# Side-chain changes in a nanobody against Streptomyces EspC

The target was the excreted virulence factor EspC from Streptomyces, and the binder was a nanobody. Every structure and outcome described here was computed rather than measured, by modelling each complex and assessing its interface.

Target sequence: MSTEPEHGGELIPRPQRTPDALRVALARIAPHRLAEMEQQKNEAFALAAEHDTLGPLHGWMNLWAREVEVEWRYDLSARRRAALDTLHHTSDRADPAFRAAMDELHAVEDEATRAVSG

Starting nanobody: QLQLVESGGGLVQAGGSLRLSCTASGRTGGMGWFRQGPGKEREFVARISLSGGIMYYADSVKGRFTISRDNAKNTLYLQMNSLKSEDTAVYYCAASAFPNTRYEGSFYSWGKGTRVTVSS

Structure prediction before any mutation:
């Protein structure tokens, strides 16, 4: 019997838009990205301090709410993985396959944006 | 506060060219251009990574517009060639903390915009 791997998406509720809820959700559904999330938070914090504004941190929250949405939805994460694989196997950036993969990646991101923006 | 100031907008005939500039008051991550035409929603035009090595364009401008940046001057550019009446819009410069994003919600600083009018 073959068991399909399950992504954590539809098995858990969509996380609230807080740093802790996003981190907990990401730890369950795509733990390999936790270091990336933390590193980008550190850079956003540094810019927030440098520019004396919370803007970079709001940007971080908005970005990672969308990133968690993509990982949470198995269909989106699968499409993004396939597009990224194509990009890794296409060395010429002028190749139409490279452009098509970039367009697919951005289409996934746009769909997730609509889902988290309401 | 980080400030972004666009310049280079104006009136140009169809088929003409303009170069937009955007100067930032401090360091940024990735940067991009957005535009809002009369009666339309703001739309993505182009983005460039922090390093300047990764660029992405909306289909409507691909092949006609070129985005670039000079990090030593904290300046972003948009070279617009073969302009069409459909390119008429207010063009906004935007900055993100992250090196590679075109997601509008991740951009934290926006200029006031520069008007581009393309006459037919």
């Amino acid at each position: 019997m073959s068991t399909e791997p399950e992504h954590g998406g539809e098995l858990i509720p969509r996380p609230q838009r807080t740093p802790d809820a996003l981190r907990v959700a990401l730890a369950r559904i795509a733990p390999h990205r936790l270091a990336e999330m933390e590193q980008q938070k550190n850079e956003a914090f540094a810019l927030a301090a440098e520019h004396d504004t919370l803007g970079p941190l709001h940007g971080w929250m908005n970005l990672w709410a969308r990133e968690v949405e993509v990982e949470w939805r198995y269909d989106l994460s699968a499409r993004r993985r396939a597009a990224l694989d194509t990009l890794h196997h296409t060395s010429d950036r002028a190749d139409p396959a490279f452009r098509a993969a970039m367009d697919e990646l951005h289409a996934v991101e746009d769909e997730a944006t609509r889902a988290v923006s309401g | 506060q980080l400030q972004l100031v666009e310049s280079g907008g104006g009136l140009v005939q169809a088929g003409g060219s303009l170069r937009l500039s955007c100067t930032a008051s401090g360091r940024t991550g990735g940067m991009g251009w957005f535009r809002q035409g009369p009666g339309k929603e703001r739309e993505f035009v182009a983005r460039i990574s922090l390093s300047g090595g990764i660029m992405y364009y909306a289909d409507s401008v691909k092949g006609r517009f070129t985005i670039s940046r000079d990090n030593a001057k904290n300046t972003l550019y948009l070279q617009m060639n073969s302009l069409k009446s459909e390119d008429t819009a207010v063009y906004y410069c935007a900055a993100s903390a992250f090196p590679n994003t075109r997601y509008e919600g991740s951009f934290y600083s926006w200029g006031k915009g520069t008007r581009v009018t393309v006459s037919s």

Residues are numbered sequentially along each chain, not by an antibody scheme.

The nanobody sat on a largely helical surface. In its third binding loop, CDR3, A97 rested on target A44, F98 lay in a patch around target W60 and L63, and R102, Y103, G105 and Y108 made further contacts. In CDR1, R27 formed salt bridges with target E43 and E50. The nanobody's first two residues met target H51, and its D59 paired with target R99. This was the first working design, the best so far against which a mutant was compared.

## 1. Y103I

Binder Y103, which lay against target N62, L63, R66 and T113, was replaced with isoleucine. The mutation was predicted to weaken binding and was dropped. The mutant could not be placed reliably on the target, perhaps because a short, branched side chain cannot cover the same surface as a flat ring.

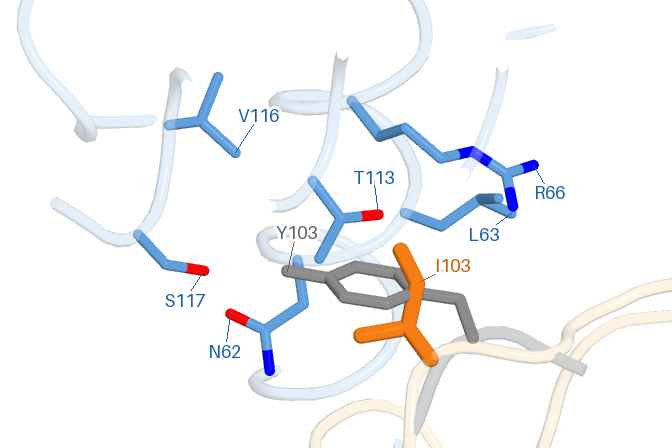
Y103I is shown with the old side chain in gray, the new one in orange, and target residues including N62, L63, R66 and T113 in blue. Each close-up shows one of several predicted models, with close polar atoms joined by dashes; the text follows the consensus of the predictions, so the two can differ.

## 2. R102L/Y103G

This mutant put leucine in place of binder R102, which touched target H106, and glycine in place of Y103. Predicted binding weakened sharply, and the working design stayed as it was. No dependable binding arrangement emerged. A charge and a ring were removed together, and glycine may have loosened the loop, so neither mutation could be blamed alone.

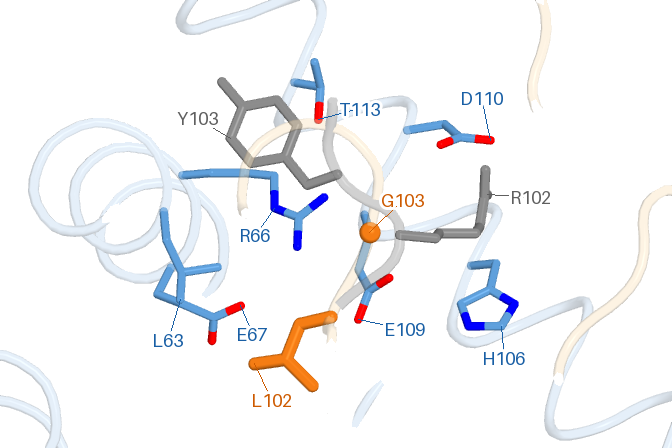
R102L/Y103G is overlaid on the earlier design's pose, near target R66, H106, E109, D110 and T113.

## 3. R47L

Binder R47, at the start of CDR2, had no consistent contact with the target and was changed to leucine. This was predicted to strengthen binding, and R47L entered the working design. Leucine made no consistent contact either, so the contacts did not explain the gain.

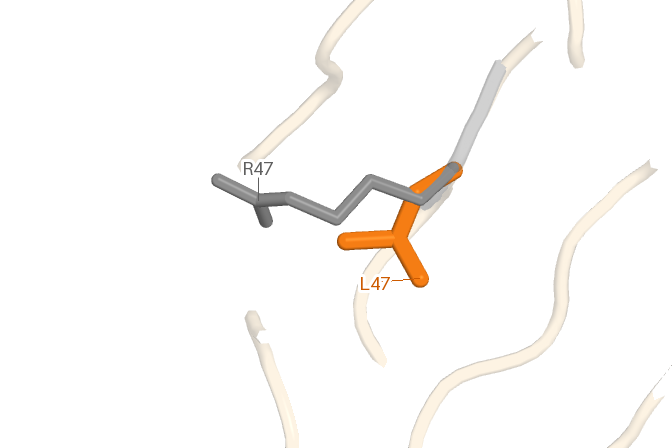
R47L is shown with the old binder overlaid on the new pose and no target residue close enough to draw.

## 4. Y108M

Methionine replaced binder Y108, whose ring rested on target H51, G55 and P56. The mutant was predicted to bind much more weakly and was set aside. Its position on the target was uncertain. Histidine, proline and the exposed backbone at glycine are good partners for an aromatic ring, which a flexible chain probably imitated poorly.

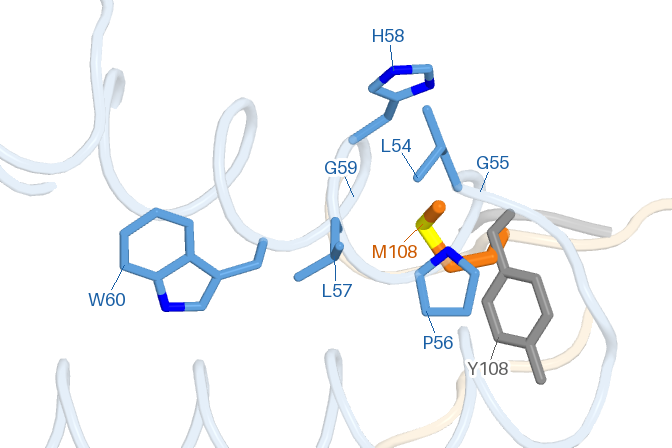
Y108M is overlaid on the earlier design's pose, beside target residues L54 through W60.

## 5. Y103F

Phenylalanine removed only the hydroxyl from binder Y103, the ring against target N62, L63, R66 and T113. Predicted binding was essentially unchanged, and tyrosine stayed. The new ring touched the same residues. Set beside Y103I, this suggested that the ring mattered more than the hydroxyl in this design.

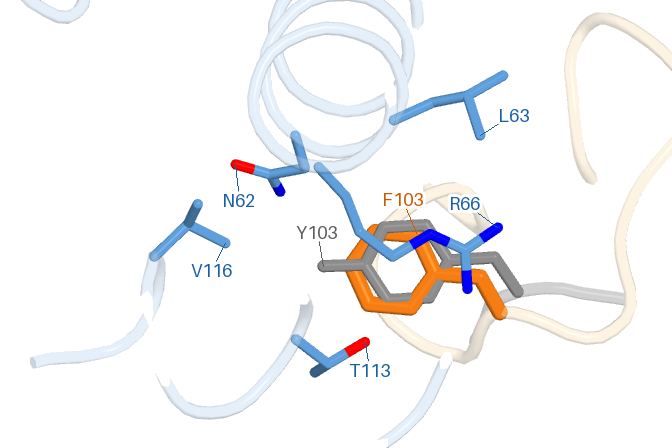
Y103F is shown among target N62, L63, R66, T113 and V116.

## 6. L50R

In CDR2, binder L50, which had no regular partner on the target, became arginine. Binding was predicted to strengthen, so L50R was carried forward with R47L. The arginine found no regular partner in this model, and binder Y108 lost its contact with target H51. Neither observation explained the gain, although longer-range attraction to the target's acidic residues may have helped.

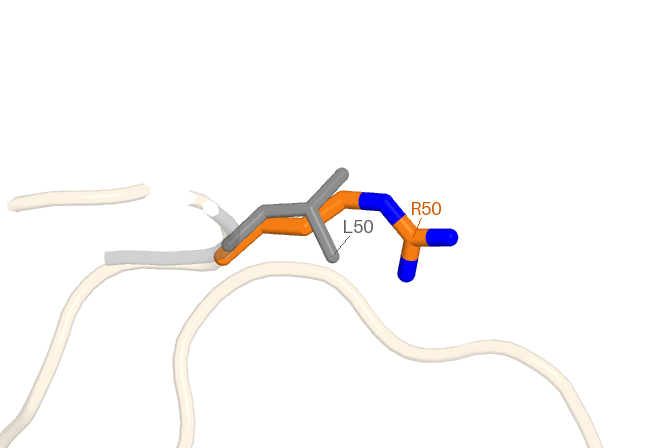
L50R is shown with no target residue near enough to be drawn.

## 7. S106E/Y108F

Binder S106, which only grazed target G59 and L63, became glutamate, while Y108, now resting on target G55 and P56, became phenylalanine. Together they were predicted to strengthen binding greatly, and both joined the working design.

Binder E106 lay along target N62 and L63 and formed a salt bridge with R66, and binder F108 restored the contact with target H51. Binder Y103 left target N62 and L63 to touch E109 and hydrogen-bond to the D110 backbone, while binder R102 gained a hydrogen bond to the backbone of target H106. The loop seemed to have settled into a closer fit, though this mutant alone could not divide the credit.

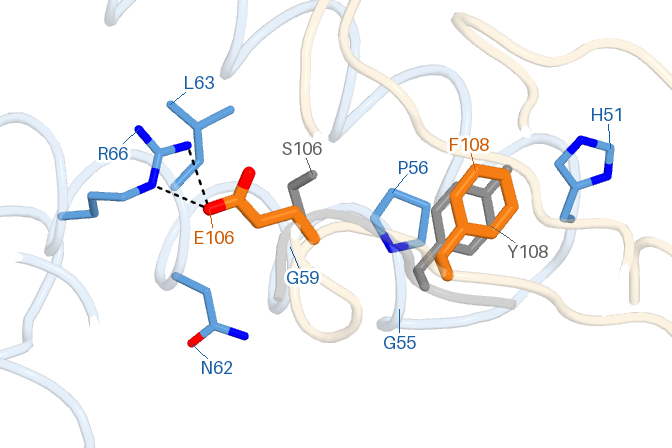
S106E/Y108F is shown with target H51, G55, P56, G59, N62, L63 and R66.

## 8. F98Y

A hydroxyl was added to binder F98, which sat among target Q40, A44, G59, W60 and L63. The prediction was weaker binding, so phenylalanine remained. Tyrosine lost the contacts with target A44 and G59. Binder A97 also left A44, and the salt bridge between binder D59 and target R99 disappeared. This mostly nonpolar patch probably could not accept the hydroxyl without shifting the nanobody.

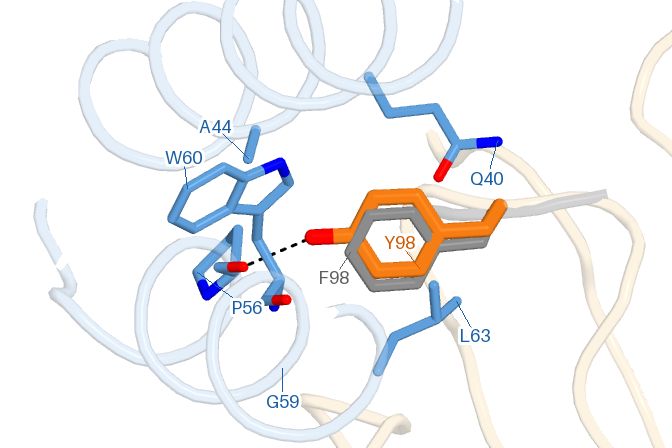
F98Y is shown among target Q40, A44, P56, G59, W60 and L63.

## 9. G26Q

Glutamine replaced binder G26, a CDR1 residue that just brushed target H51. This was predicted to weaken binding substantially and was not kept. Glutamine touched H51 and hydrogen-bonded to it, but binder Q1 lost its backbone hydrogen bond to that residue, and binder R27 came away from target L47. The new contact apparently cost more than it supplied.

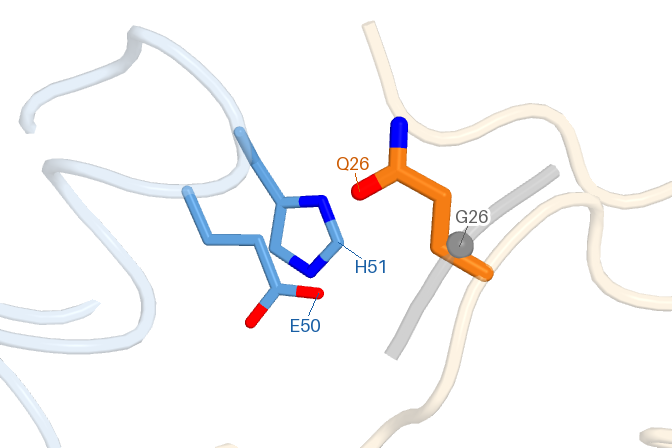
G26Q is shown beside target E50 and H51.

## 10. G26R

The same glycine beside target H51 was changed to arginine. Predicted binding fell steeply, and glycine stayed. Arginine lay against H51 and hydrogen-bonded to the backbone of target E50. The losses seen with glutamine recurred, and binder R27 also lost its salt bridge to target E43. Both mutants suggested that this position needed glycine's small size or backbone freedom.

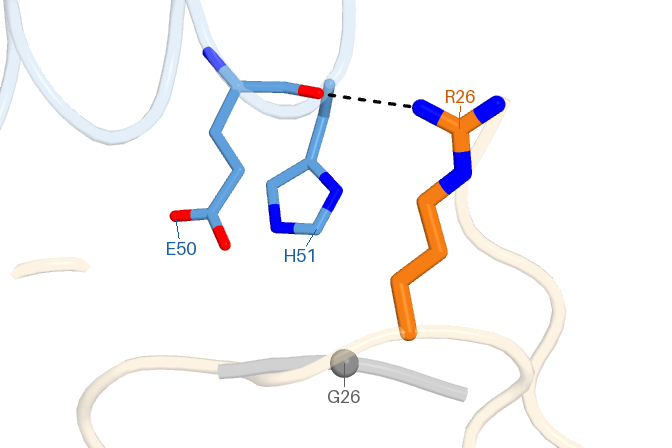
G26R is shown next to target E50 and H51.

## 11. A97S/E106S

Serine replaced both binder A97, which touched target A44, and binder E106, which engaged target N62, L63 and R66. The pair was predicted to weaken binding greatly and was discarded.

Binder S97 still touched A44, but S106 only skimmed the target and made no salt bridge. Binder T101 picked up contacts with target L63 and R66, while binder F98 lost target A44 and G59. Losing the salt bridge was a plausible cause, but a polar serine next to F98 could also have contributed.

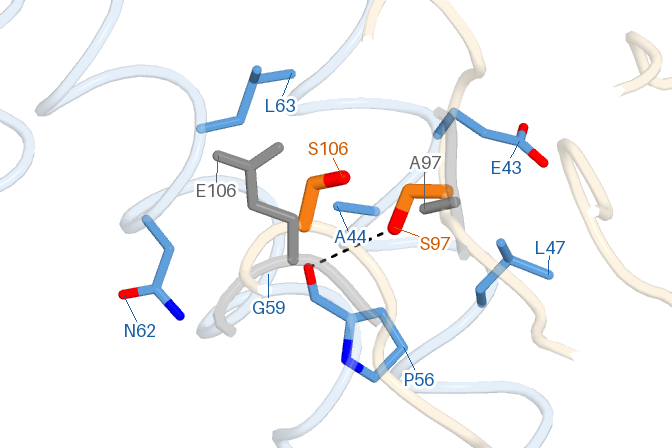
A97S/E106S is shown with target residues including A44, G59, N62 and L63.

## 12. F108L

Binder F108, lying over target H51, G55 and P56, was changed to leucine. Much weaker binding was predicted, leaving the working design unchanged. The mutant had no reliable placement on the target. As with methionine, hydrophobicity without a ring seemed insufficient here.

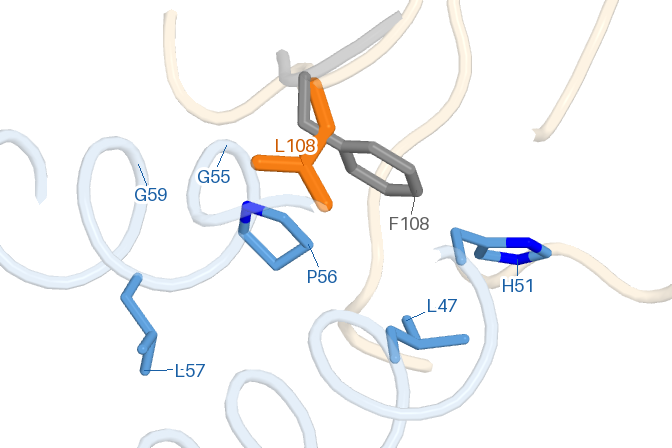
F108L is overlaid on the earlier design's pose, near target L47, H51, G55 and P56.

## 13. T101E

Glutamate replaced binder T101, which made only glancing contact with target R66. The mutation was predicted to weaken binding markedly and was dropped. Glutamate formed no lasting contact with the target, and binder K62 came near the like-charged target R99. Repulsion from target E109 and D110, which adjoined this stretch of CDR3, may have outweighed any attraction to R66.

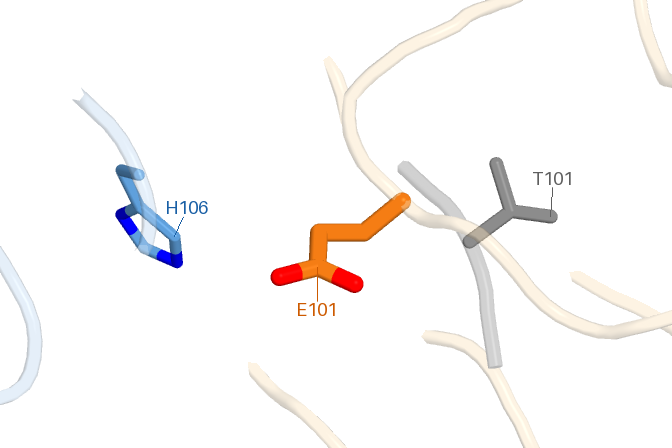
T101E is shown near target H106, with the old binder overlaid on the new pose.

## 14. F108Y

Binder F108, on target H51, G55 and P56, was returned to tyrosine with E106 left in place. Predicted binding weakened, so phenylalanine was retained. Tyrosine touched the same residues, leaving no explanation in the contacts, although partly burying a hydroxyl may have carried a cost. This single reversal indicated that phenylalanine had contributed to the gain from S106E/Y108F.

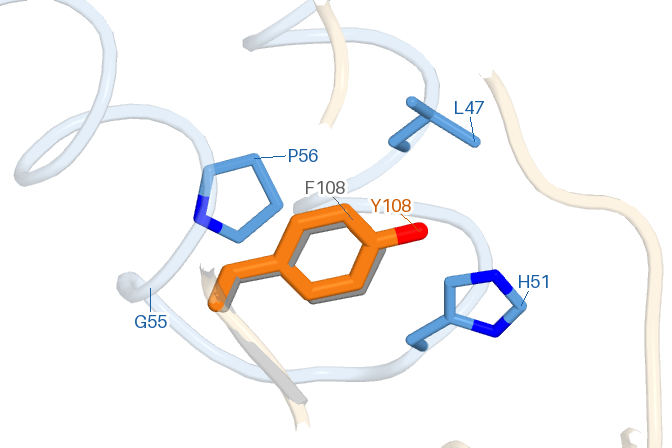
F108Y is shown with target L47, H51, G55 and P56.

## 15. Y103D

Binder Y103, which by now lay against target R66, E109 and T113 and hydrogen-bonded to D110, became aspartate. A large loss of binding was predicted, and tyrosine stayed. Aspartate held no consistent contact, and the hydrogen bonds from binder Q1 to target H51 and from binder G105 to target N62 were lost. The likely problem was removing the ring while placing a negative charge near acidic residues.

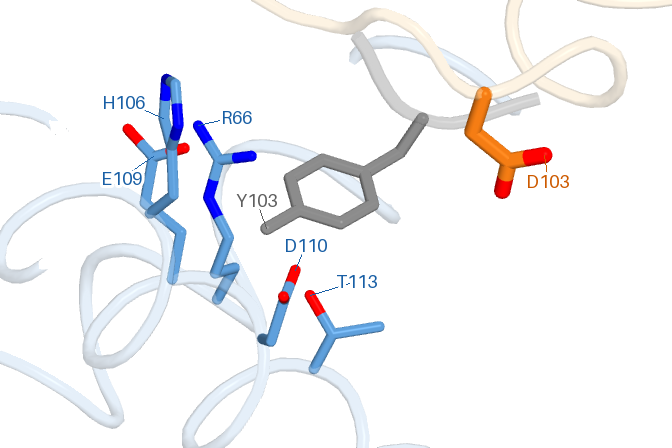
Y103D is shown with target R66, H106, E109, D110 and T113.

## 16. R102N

Asparagine replaced binder R102, which rested on target H106, hydrogen-bonded to its backbone and formed salt bridges with target E109 and D110. This was predicted to weaken binding severely, and arginine was kept. Asparagine scarcely reached H106 and E109, and binder D59 lost its pairing with target R99. The site probably needed arginine's length, its charge or both.

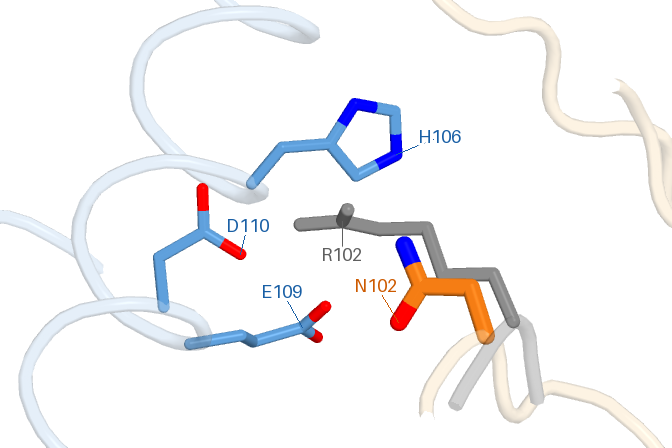
R102N is shown beside target H106, E109 and D110.

## The final design and what the target favored

The best design overall was mutant 7, carrying R47L/L50R/S106E/Y108F. It was predicted to bind far more strongly than the start, with a confidently modelled interface.

Final nanobody: QLQLVESGGGLVQAGGSLRLSCTASGRTGGMGWFRQGPGKEREFVALISRSGGIMYYADSVKGRFTISRDNAKNTLYLQMNSLKSEDTAVYYCAASAFPNTRYEGEFFSWGKGTRVTVSS

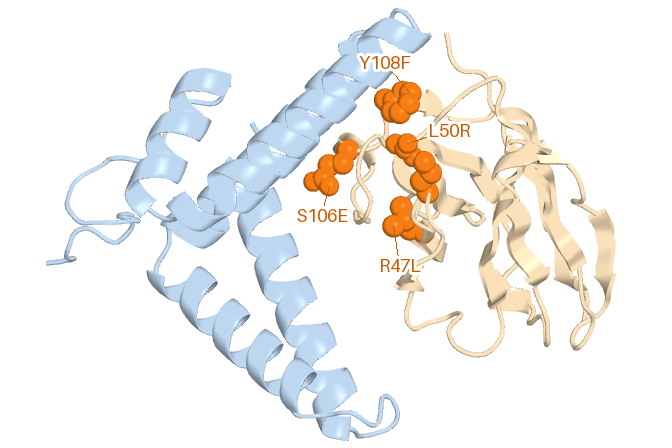
The whole final complex is shown with the target in pale blue, the binder in pale orange and the side chains that differ from the start as orange spheres.

The predictions favored three aromatic side chains in the binder's CDR3. Phenylalanine was preferred to tyrosine at 98, against target W60 and L63, and at 108, against target H51, G55 and P56. At 103, either ring served in an early design, although the final tyrosine also hydrogen-bonded to target D110.

Around these rings, the models favored complementary charges. Binder R102 paired with target E109 and D110, binder E106 with target R66, and binder R27 with target E43 and E50, though of these only R102 was mutated alone. In CDR2, leucine was preferred at 47 and arginine at 50, which reached target E43 in the final model.

The predictions argued against nonaromatic residues at binder positions 103 and 108, acidic ones at 101 and 103, and a short neutral one at 102. They also favored leaving glycine at 26, where long side chains gained contacts at their neighbors' expense.